Editing a nanobody against a bacterial GIY-YIG domain-containing protein

The binder, a nanobody, covers a strand and the loop after it, together with a short helix and the largely nonpolar tail of its target, a bacterial GIY-YIG domain-containing protein. All structures and binding effects here are computed, not measured.

Target sequence: MLWTVYVLVSNSSSRSYVGITKDLDRRLQQHNGELPGGARTTTHGRPWKIGVRYGPFEERGEAQRVEYEVKKRRGADRLVWVPAAPGI

Starting binder: QVQLVESGGGVVQPGRSLRLSCAASGFTFNDYAMGWYRQAPGKQRELVASIAGDGTPTNYADSVKGRFTISRDNSKNTMYLQMNSLKPEDTAVYYCATSGGSRSGGGPYWGQGTQVTVSS

Structure prediction before any mutation:
């Protein structure tokens, strides 16, 4: 199973949520209250949809670095960020 | 396996237009942001334009605003860059890029590039 960094966009507000997961379909259902185990911060703003994905990555550490970079941005900037070409 | 293949580059005179295409495969195209980077000889790669998975919003470098238009057709897994009013400083290799890809996975963040040369 590979890691995905994701940005969710609220259909009921201007909010976004950034996370990582190995199973995005299940994780989205959790955030929408369709399955248990969502996040407190996504209880408000349901329903959520996928705005953008990053990855997949084999290593959690790479996903976490990308997640960090995405979180530095706000609003719509999270939806249009395309990482620079790989440094190596 | 993610693949990005650029096309549409060429040699043109200043003031003319070109349209670049990027054909994508191997991933859920709609879920990923796409963009164009360019790199002139001896310079760092710079972002030219980017577009969200569903086509809005878009973002442009200041140097190309009003002249370049990014678009995507998610039914064809293709992104475009319409480049109007070309200038010599637009001369570069243009790379299609995606928010997808992995350091240890099989896919590149960007394609092989297509050359655009603007000279009289």
């Amino acid at each position: 199973m590979l890691w995905t960094v994701y940005v969710l966009v609220s259909n009921s507000s201007s909010r976004s949520y950034v996370g990582i997961t190995k199973d995005l379909d299940r994780r989205l259902q959790q955030h929408n209250g369709e399955l248990p185990g969502g996040a407190r911060t996504t209880t408000h703003g349901r329903p959520w949809k996928i705005g953008v994905r990053y990855g997949p990555f084999e290593e959690r550490g790479e996903a976490q670095r990308v997640e960090y970079e995405v979180k530095k941005r706000r609003g719509a900037d999270r939806l249009v960020w395309v990482p620079a070409a790989p440094g190596i | 396996q993610v693949q990005l293949v650029e096309s549409g580059g060429g040699v043109v005179q200043p003031g003319r237009s070109l349209r670049l295409s990027c054909a994508a495969s191997g991933f859920t195209f709609n879920d990923y942001a796409m963009g164009w980077y360019r790199q002139a000889p001896g310079k760092q790669r710079e972002l030219v334009a980017s577009i969200a998975g569903d086509g809005t919003p878009t973002n442009y470098a200041d140097s190309v605003k009003g002249r370049f238009t990014i678009s995507r057709d998610n039914s064809k897994n293709t992104m475009y860059l319409q480049m109007n009013s070309l200038k010599p400083e637009d001369t570069a290799v243009y790379y299609c890029a995606t928010s997808g890809g992995s350091r240890s996975g099989g896919g590149p963040y960007w394609g092989q590039g297509t050359q655009v040369t603007v000279s009289s």

Numbering is sequential along each chain, not by an antibody scheme. At the start, the binder's CDR1 and CDR3 loops meet the target around Arg53 to Glu58, CDR2 covers target Ala76, Leu79 and Val80, and framework Tyr37 hydrogen-bonds to the backbone of target Val82 and Ala84. Each step edits the parent, the best binder so far.

Step 1. Q: What follows from changing alanine 33 to tyrosine and glycine 100 to serine? A: A large predicted loss, so the parent stays. Binder Ala33 rests on target Val80 and Gly100 grazes target Gly55, but the variant cannot be placed reliably. Crowding is one possible cause.

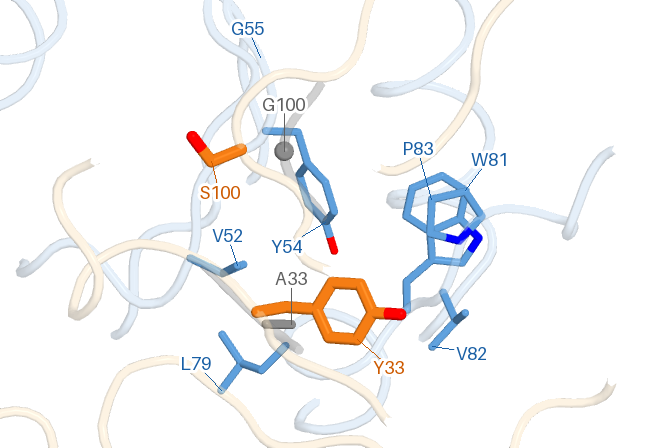
Alanine 33 to tyrosine and glycine 100 to serine near target Gly55 and Leu79, with old side chains gray, new ones orange and target residues blue. The close-ups each come from a single predicted structure, whose polar contacts are dashed; some don't hold up in repeat predictions, and the text doesn't count them.

Step 2. Q: How do tyrosine 32 to lysine and serine 50 to tryptophan fare? A: Computed binding goes far down, and neither is kept. Binder Tyr32 lies against target Arg53 and Tyr54, while Ser50 hydrogen-bonds to the backbone of target Val80. The variant's pose is uncertain; lysine may repel the arginine, or tryptophan may not fit.

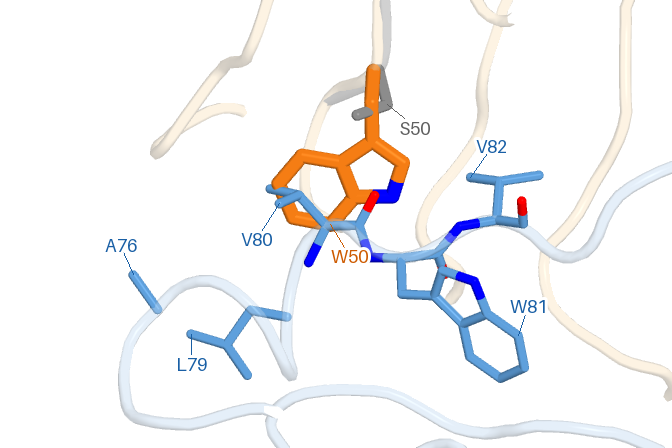
Serine 50 to tryptophan, laid onto the parent's pose, near target Val80 and Val82.

Step 3. Q: What about serine 99 to threonine and arginine 103 to proline, both in CDR3? A: The pair is superior by the score and makes the new parent. Thr99 keeps serine's contacts with target Arg53 and Tyr54, adding packing on target Val82 and a backbone hydrogen bond with target Gly55. Its extra methyl plausibly suits these nonpolar neighbours. Pro103 only brushes target Leu2 and Pro56, giving up a salt bridge to target Glu62 but escaping the like charge of target Arg65. Either edit could be responsible.

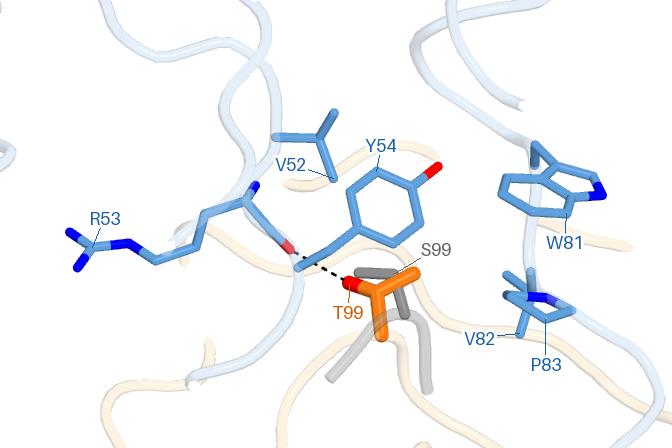
Serine 99 to threonine among target Arg53, Tyr54 and Val82.

Step 4. Q: In CDR2, what do isoleucine 51 to phenylalanine and asparagine 59 to aspartate do? A: The predicted effect is strongly negative, and both are dropped. Ile51 skims target Val80 and Asn59 presses against it, while the variant has no dependable pose. A charge beside that valine may be costly, as may the larger ring.

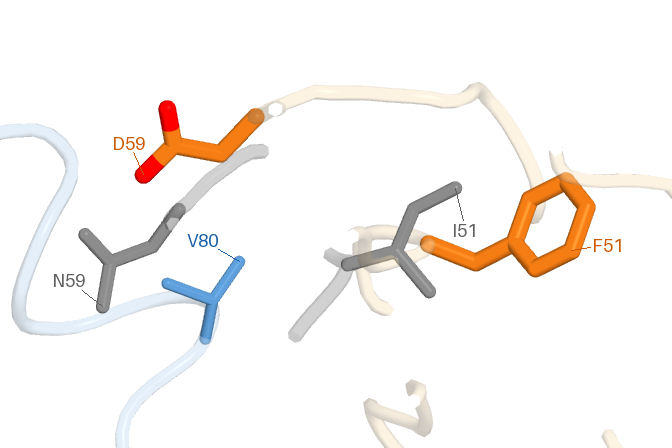
Isoleucine 51 to phenylalanine and asparagine 59 to aspartate beside target Val80.

Step 5. Q: What comes of glycine 100 to leucine and glycine 101 to asparagine? A: Computed binding goes up, and both carry forward. Leu100 makes only glancing contact with target Gly55 and Pro56. Asn101 retains the backbone hydrogen bond with target Gly55, packs against target Gly55 and Phe57, and hydrogen-bonds to the backbone of target Pro56. These additions may explain the result, though replacing either glycine could also steady the loop.

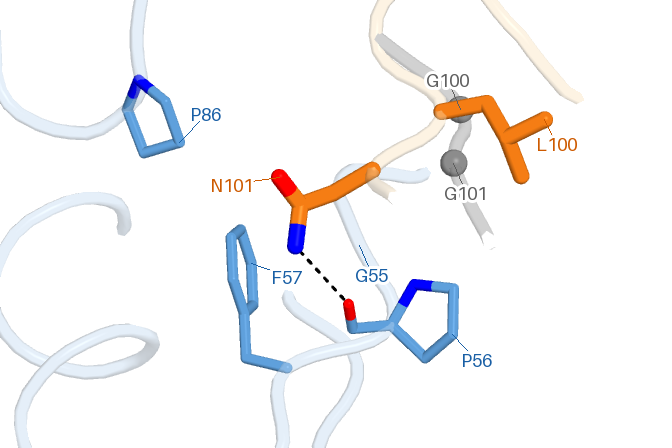
Glycine 100 to leucine and glycine 101 to asparagine along target Gly55, Pro56 and Phe57.

Step 6. Q: And aspartate 31 to tyrosine with glycine 53 to alanine? A: A predicted gain, and this becomes the parent. Tyr31 keeps the backbone hydrogen bond and packing with target Arg53 but gives up the salt bridge. Binder Ala53, like the glycine, hardly reaches target Gly51. Aromatic rings can stack on arginine, but the contacts do not clearly explain the gain.

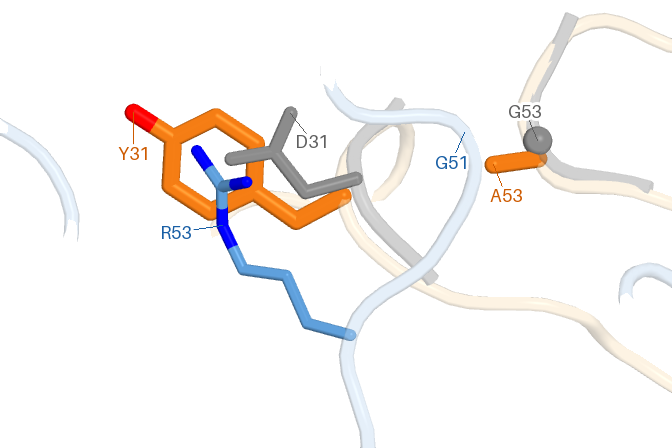
Aspartate 31 to tyrosine and glycine 53 to alanine near target Gly51 and Arg53.

Step 7. Q: What happens with asparagine 59 to leucine and leucine 100 to tyrosine? A: Computed binding is about level, so the parent stays. Leu59 sits on target Val80 as asparagine does, and Tyr100 leans more fully on target Pro56. Both positions seem tolerant, unless opposite effects cancel.

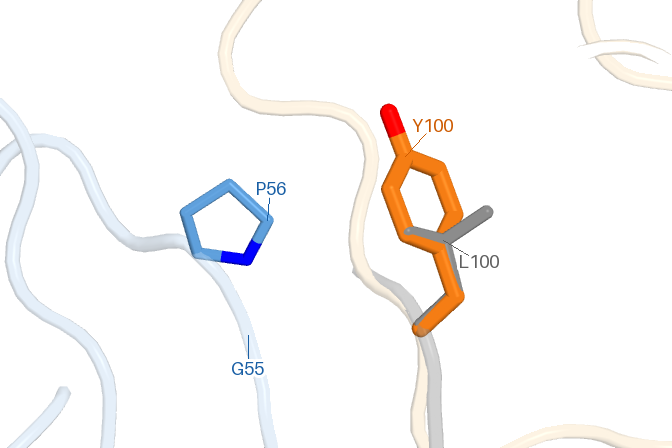
Leucine 100 to tyrosine beside target Gly55 and Pro56.

Step 8. Q: How does the binder take glycine 35 to methionine and proline 108 to valine? A: The variant is far inferior by the score and is set aside. Met35 packs against target Val82, which glycine only grazes, and position 108 trades target Ala85 for Pro83. Binder Tyr37 loses its hydrogen bonds to the tail and its contact with target Pro83, suggesting that added bulk displaces the tail.

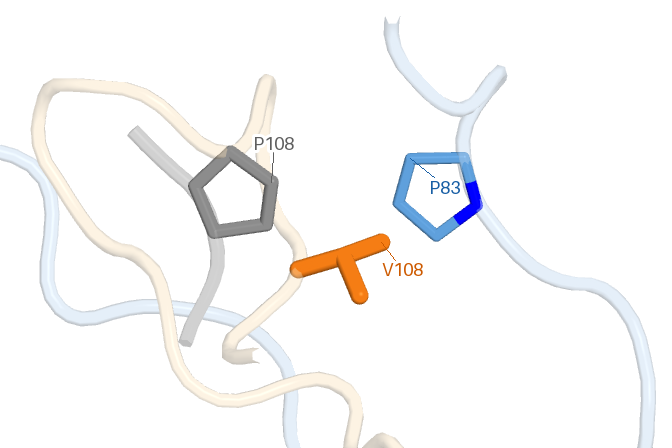
Proline 108 to valine near target Pro83, with the parent laid onto the new pose.

Step 9. Q: What is the effect of threonine 99 to methionine and proline 108 to aspartate? A: Computed binding goes down sharply, leaving the parent in place. Met99 reaches target Phe57, Val66, Trp81 and Pro83 but lacks threonine's hydrogen bonds, and Asp108 lets go of target Ala85. The pose shifts, breaking the hydrogen bonds from Tyr37 to target Val82 and Ala84 and from Asn101 to target Gly55. The new contacts apparently cannot compensate.

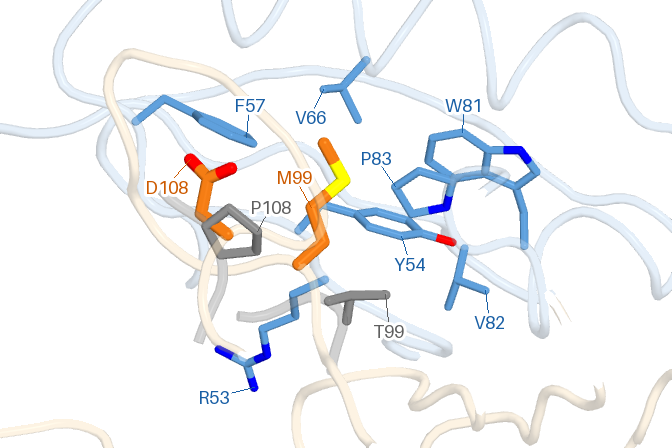
Threonine 99 to methionine and proline 108 to aspartate, with target Tyr54, Phe57 and Trp81.

Step 10. Q: Where do alanine 97 to leucine and leucine 100 to glutamine lead? A: To a large predicted loss, so neither is kept. Position 100 stays in light contact, while Leu97 presses on target Val82, which alanine merely brushes. Binder Tyr37 swaps its hydrogen bonds from target Val82 and Ala84 to Pro83. As in step 8, bulk beside that valine may move the tail.

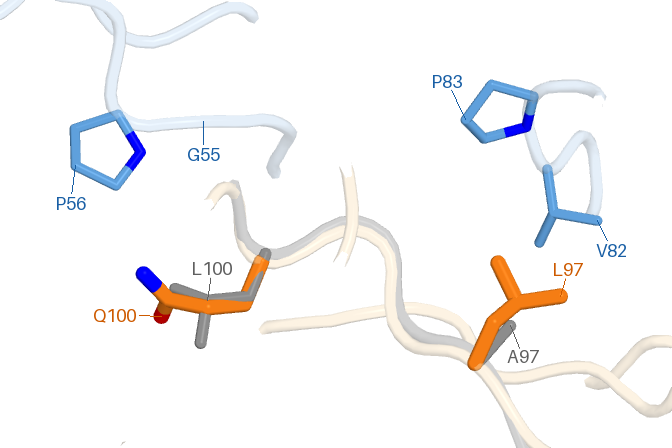
Alanine 97 to leucine and leucine 100 to glutamine, with target Pro56 and Val82.

Step 11. Q: In CDR1, what about tyrosine 31 to phenylalanine and tyrosine 32 to arginine? A: The predicted effect is negative, and the parent stands. Phe31 holds tyrosine's contacts and adds target Ile50. Arg32 gains hydrogen bonds to the backbone of target Arg53 and Gly55, but brings positive charge close to that arginine. Repulsion may contribute, as may Asn101 losing its hydrogen bond to target Pro56.

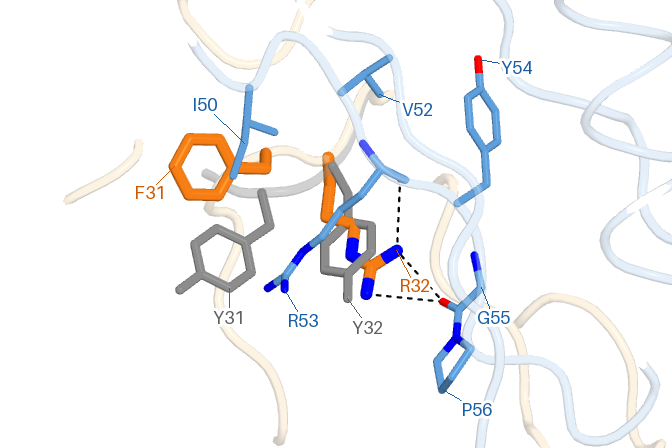
Tyrosine 31 to phenylalanine and tyrosine 32 to arginine near target Ile50, Arg53 and Gly55.

Step 12. Q: What do glycine 35 to alanine and serine 50 to histidine bring? A: A steep predicted loss, and both are discarded. In the parent, both positions adjoin target Val82, and Ser50 hydrogen-bonds to target Val80. No trustworthy pose emerges for the variant, so lack of room is only an inference.

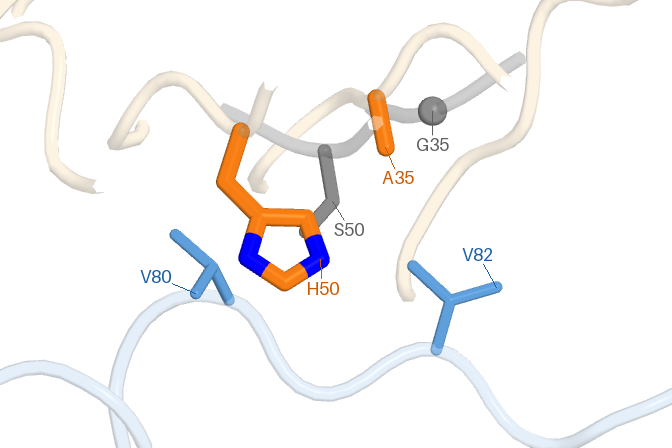
Glycine 35 to alanine and serine 50 to histidine beside target Val80 and Val82.

Step 13. Q: How do alanine 52 to phenylalanine and threonine 99 to phenylalanine compare with the parent? A: They are far inferior by the score and go no further. Ala52 rests on target Leu79, and Thr99 fits against target Tyr54 and Val82. The variant's placement is unresolved; either ring may be too big.

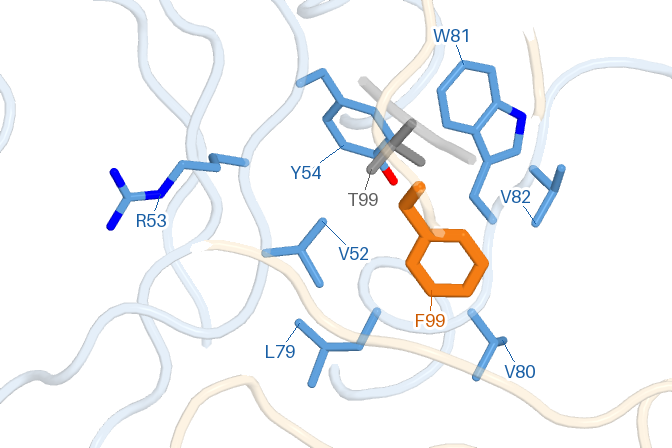
Threonine 99 to phenylalanine among target Tyr54, Trp81 and Val82.

Step 14. Q: And serine 50 to methionine with threonine 99 to leucine? A: Computed binding goes far down, so the parent remains. Ser50 and Thr99 hydrogen-bond to the backbone of target Val80 and Arg53, respectively. Their replacements are larger and lack hydroxyls, a plausible cause, though there is no reliable pose to inspect.

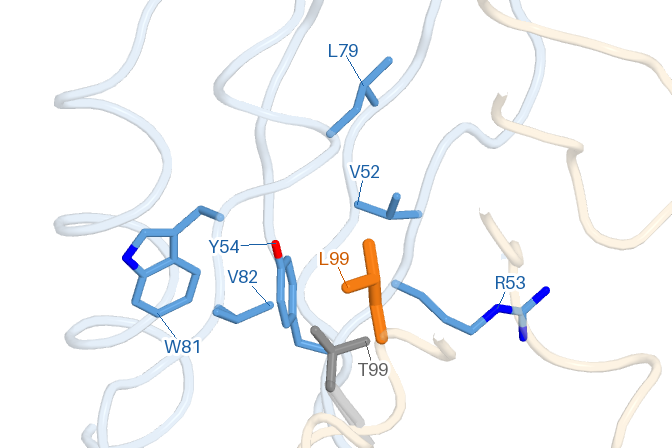
Threonine 99 to leucine near target Arg53, Tyr54 and Val82.

Step 15. Q: What results from tyrosine 31 to tryptophan and asparagine 101 to arginine? A: The predicted effect is roughly neutral, and the parent is retained. Trp31 meets target Arg53 as tyrosine does. Arg101 keeps the contacts with target Gly55 and Phe57, and hydrogen-bonds to the backbone of target Pro83 instead of Pro56, perhaps an even trade.

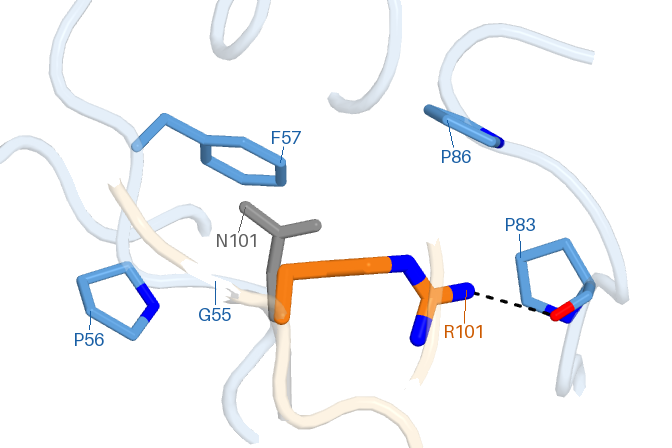
Asparagine 101 to arginine with target Gly55, Phe57 and Pro83.

Step 16. Q: How do proline 57 to alanine and leucine 100 to methionine turn out? A: About equal by the score, so neither is adopted. Binder Pro57 covers target Ala76, Leu79 and Val80, whereas alanine scarcely reaches that helix. Met100 stays as peripheral as leucine. The proline's packing seems less important than it looks.

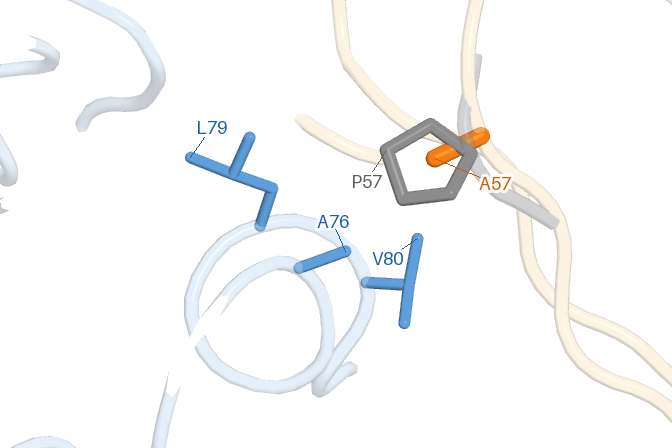
Proline 57 to alanine beside target Ala76, Leu79 and Val80.

Step 17. Q: What follows from tyrosine 31 to aspartate and asparagine 101 to isoleucine? A: A large predicted loss, and the parent stays. Asp31 restores the salt bridge with target Arg53. Ile101 keeps the contacts with target Gly55 and Phe57 but loses the hydrogen bond to target Pro56, and binder Tyr37 slips off target Pro83. Losing the ring, the polar side chain or both may be the cause.

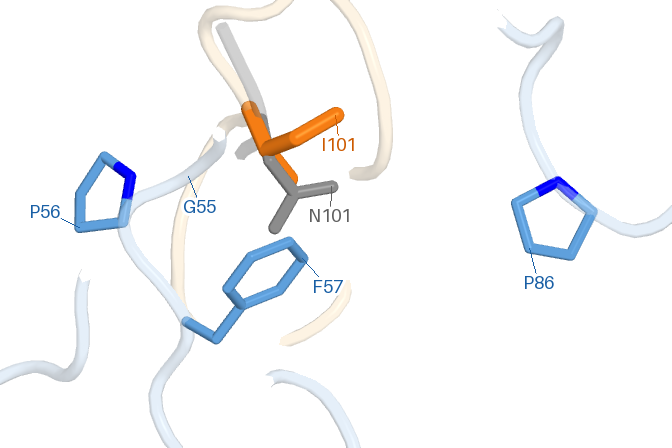
Asparagine 101 to isoleucine along target Gly55, Pro56 and Phe57.

Step 18. Q: What happens with glycine 35 to tyrosine and leucine 100 to phenylalanine? A: The predicted effect is strongly negative, and neither carries forward. Tyr35 gains packing on target Val80 and Val82 and a hydrogen bond to target Leu79, while Phe100 settles on target Pro56. However, Tyr37 loses its hold on target Val82 and Pro83, and Tyr31's backbone pairing with target Arg53 gives way to a different hydrogen bond. New contacts seem to displace more useful ones.

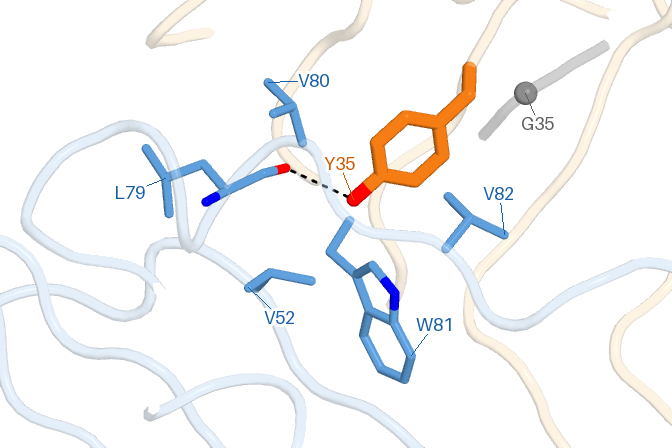
Glycine 35 to tyrosine near target Leu79, Val80 and Val82.

The best design comes from step 6 and includes the edits of steps 3 and 5, for a large predicted gain over the start.

Final binder: QVQLVESGGGVVQPGRSLRLSCAASGFTFNYYAMGWYRQAPGKQRELVASIAADGTPTNYADSVKGRFTISRDNSKNTMYLQMNSLKPEDTAVYYCATTLNSPSGGGPYWGQGTQVTVSS

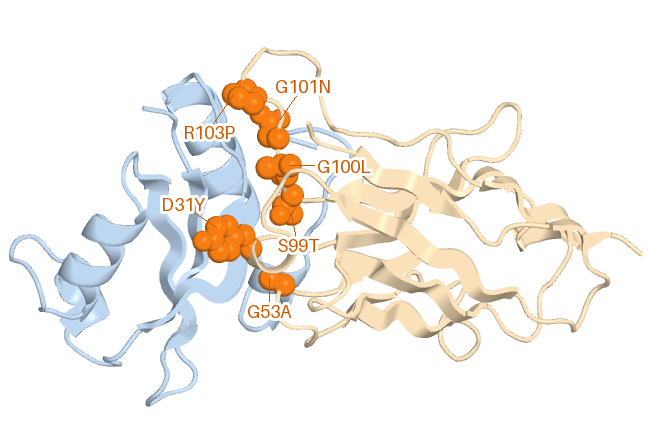
The final complex, with the target pale blue, the binder pale orange and side chains that differ from the start as orange spheres.

The predictions favor a binder that hydrogen-bonds to this target's exposed backbone. Along target Arg53 to Phe57, that suggests an aromatic residue at binder position 31, tyrosine at 32, compact threonine at 99 and a hydrogen-bond donor such as asparagine at 101. Along target Val80 to Ala84, it suggests a small hydroxyl side chain at binder position 50 and an undisturbed Tyr37. Binder positions 57 and 100 appear more forgiving. The predictions disfavor enlarging binder positions 35, 50, 97 and 99 around target Val82, and possibly positive charge at 32 or negative charge at 59. Because the edits come in pairs, each single-position preference remains an inference.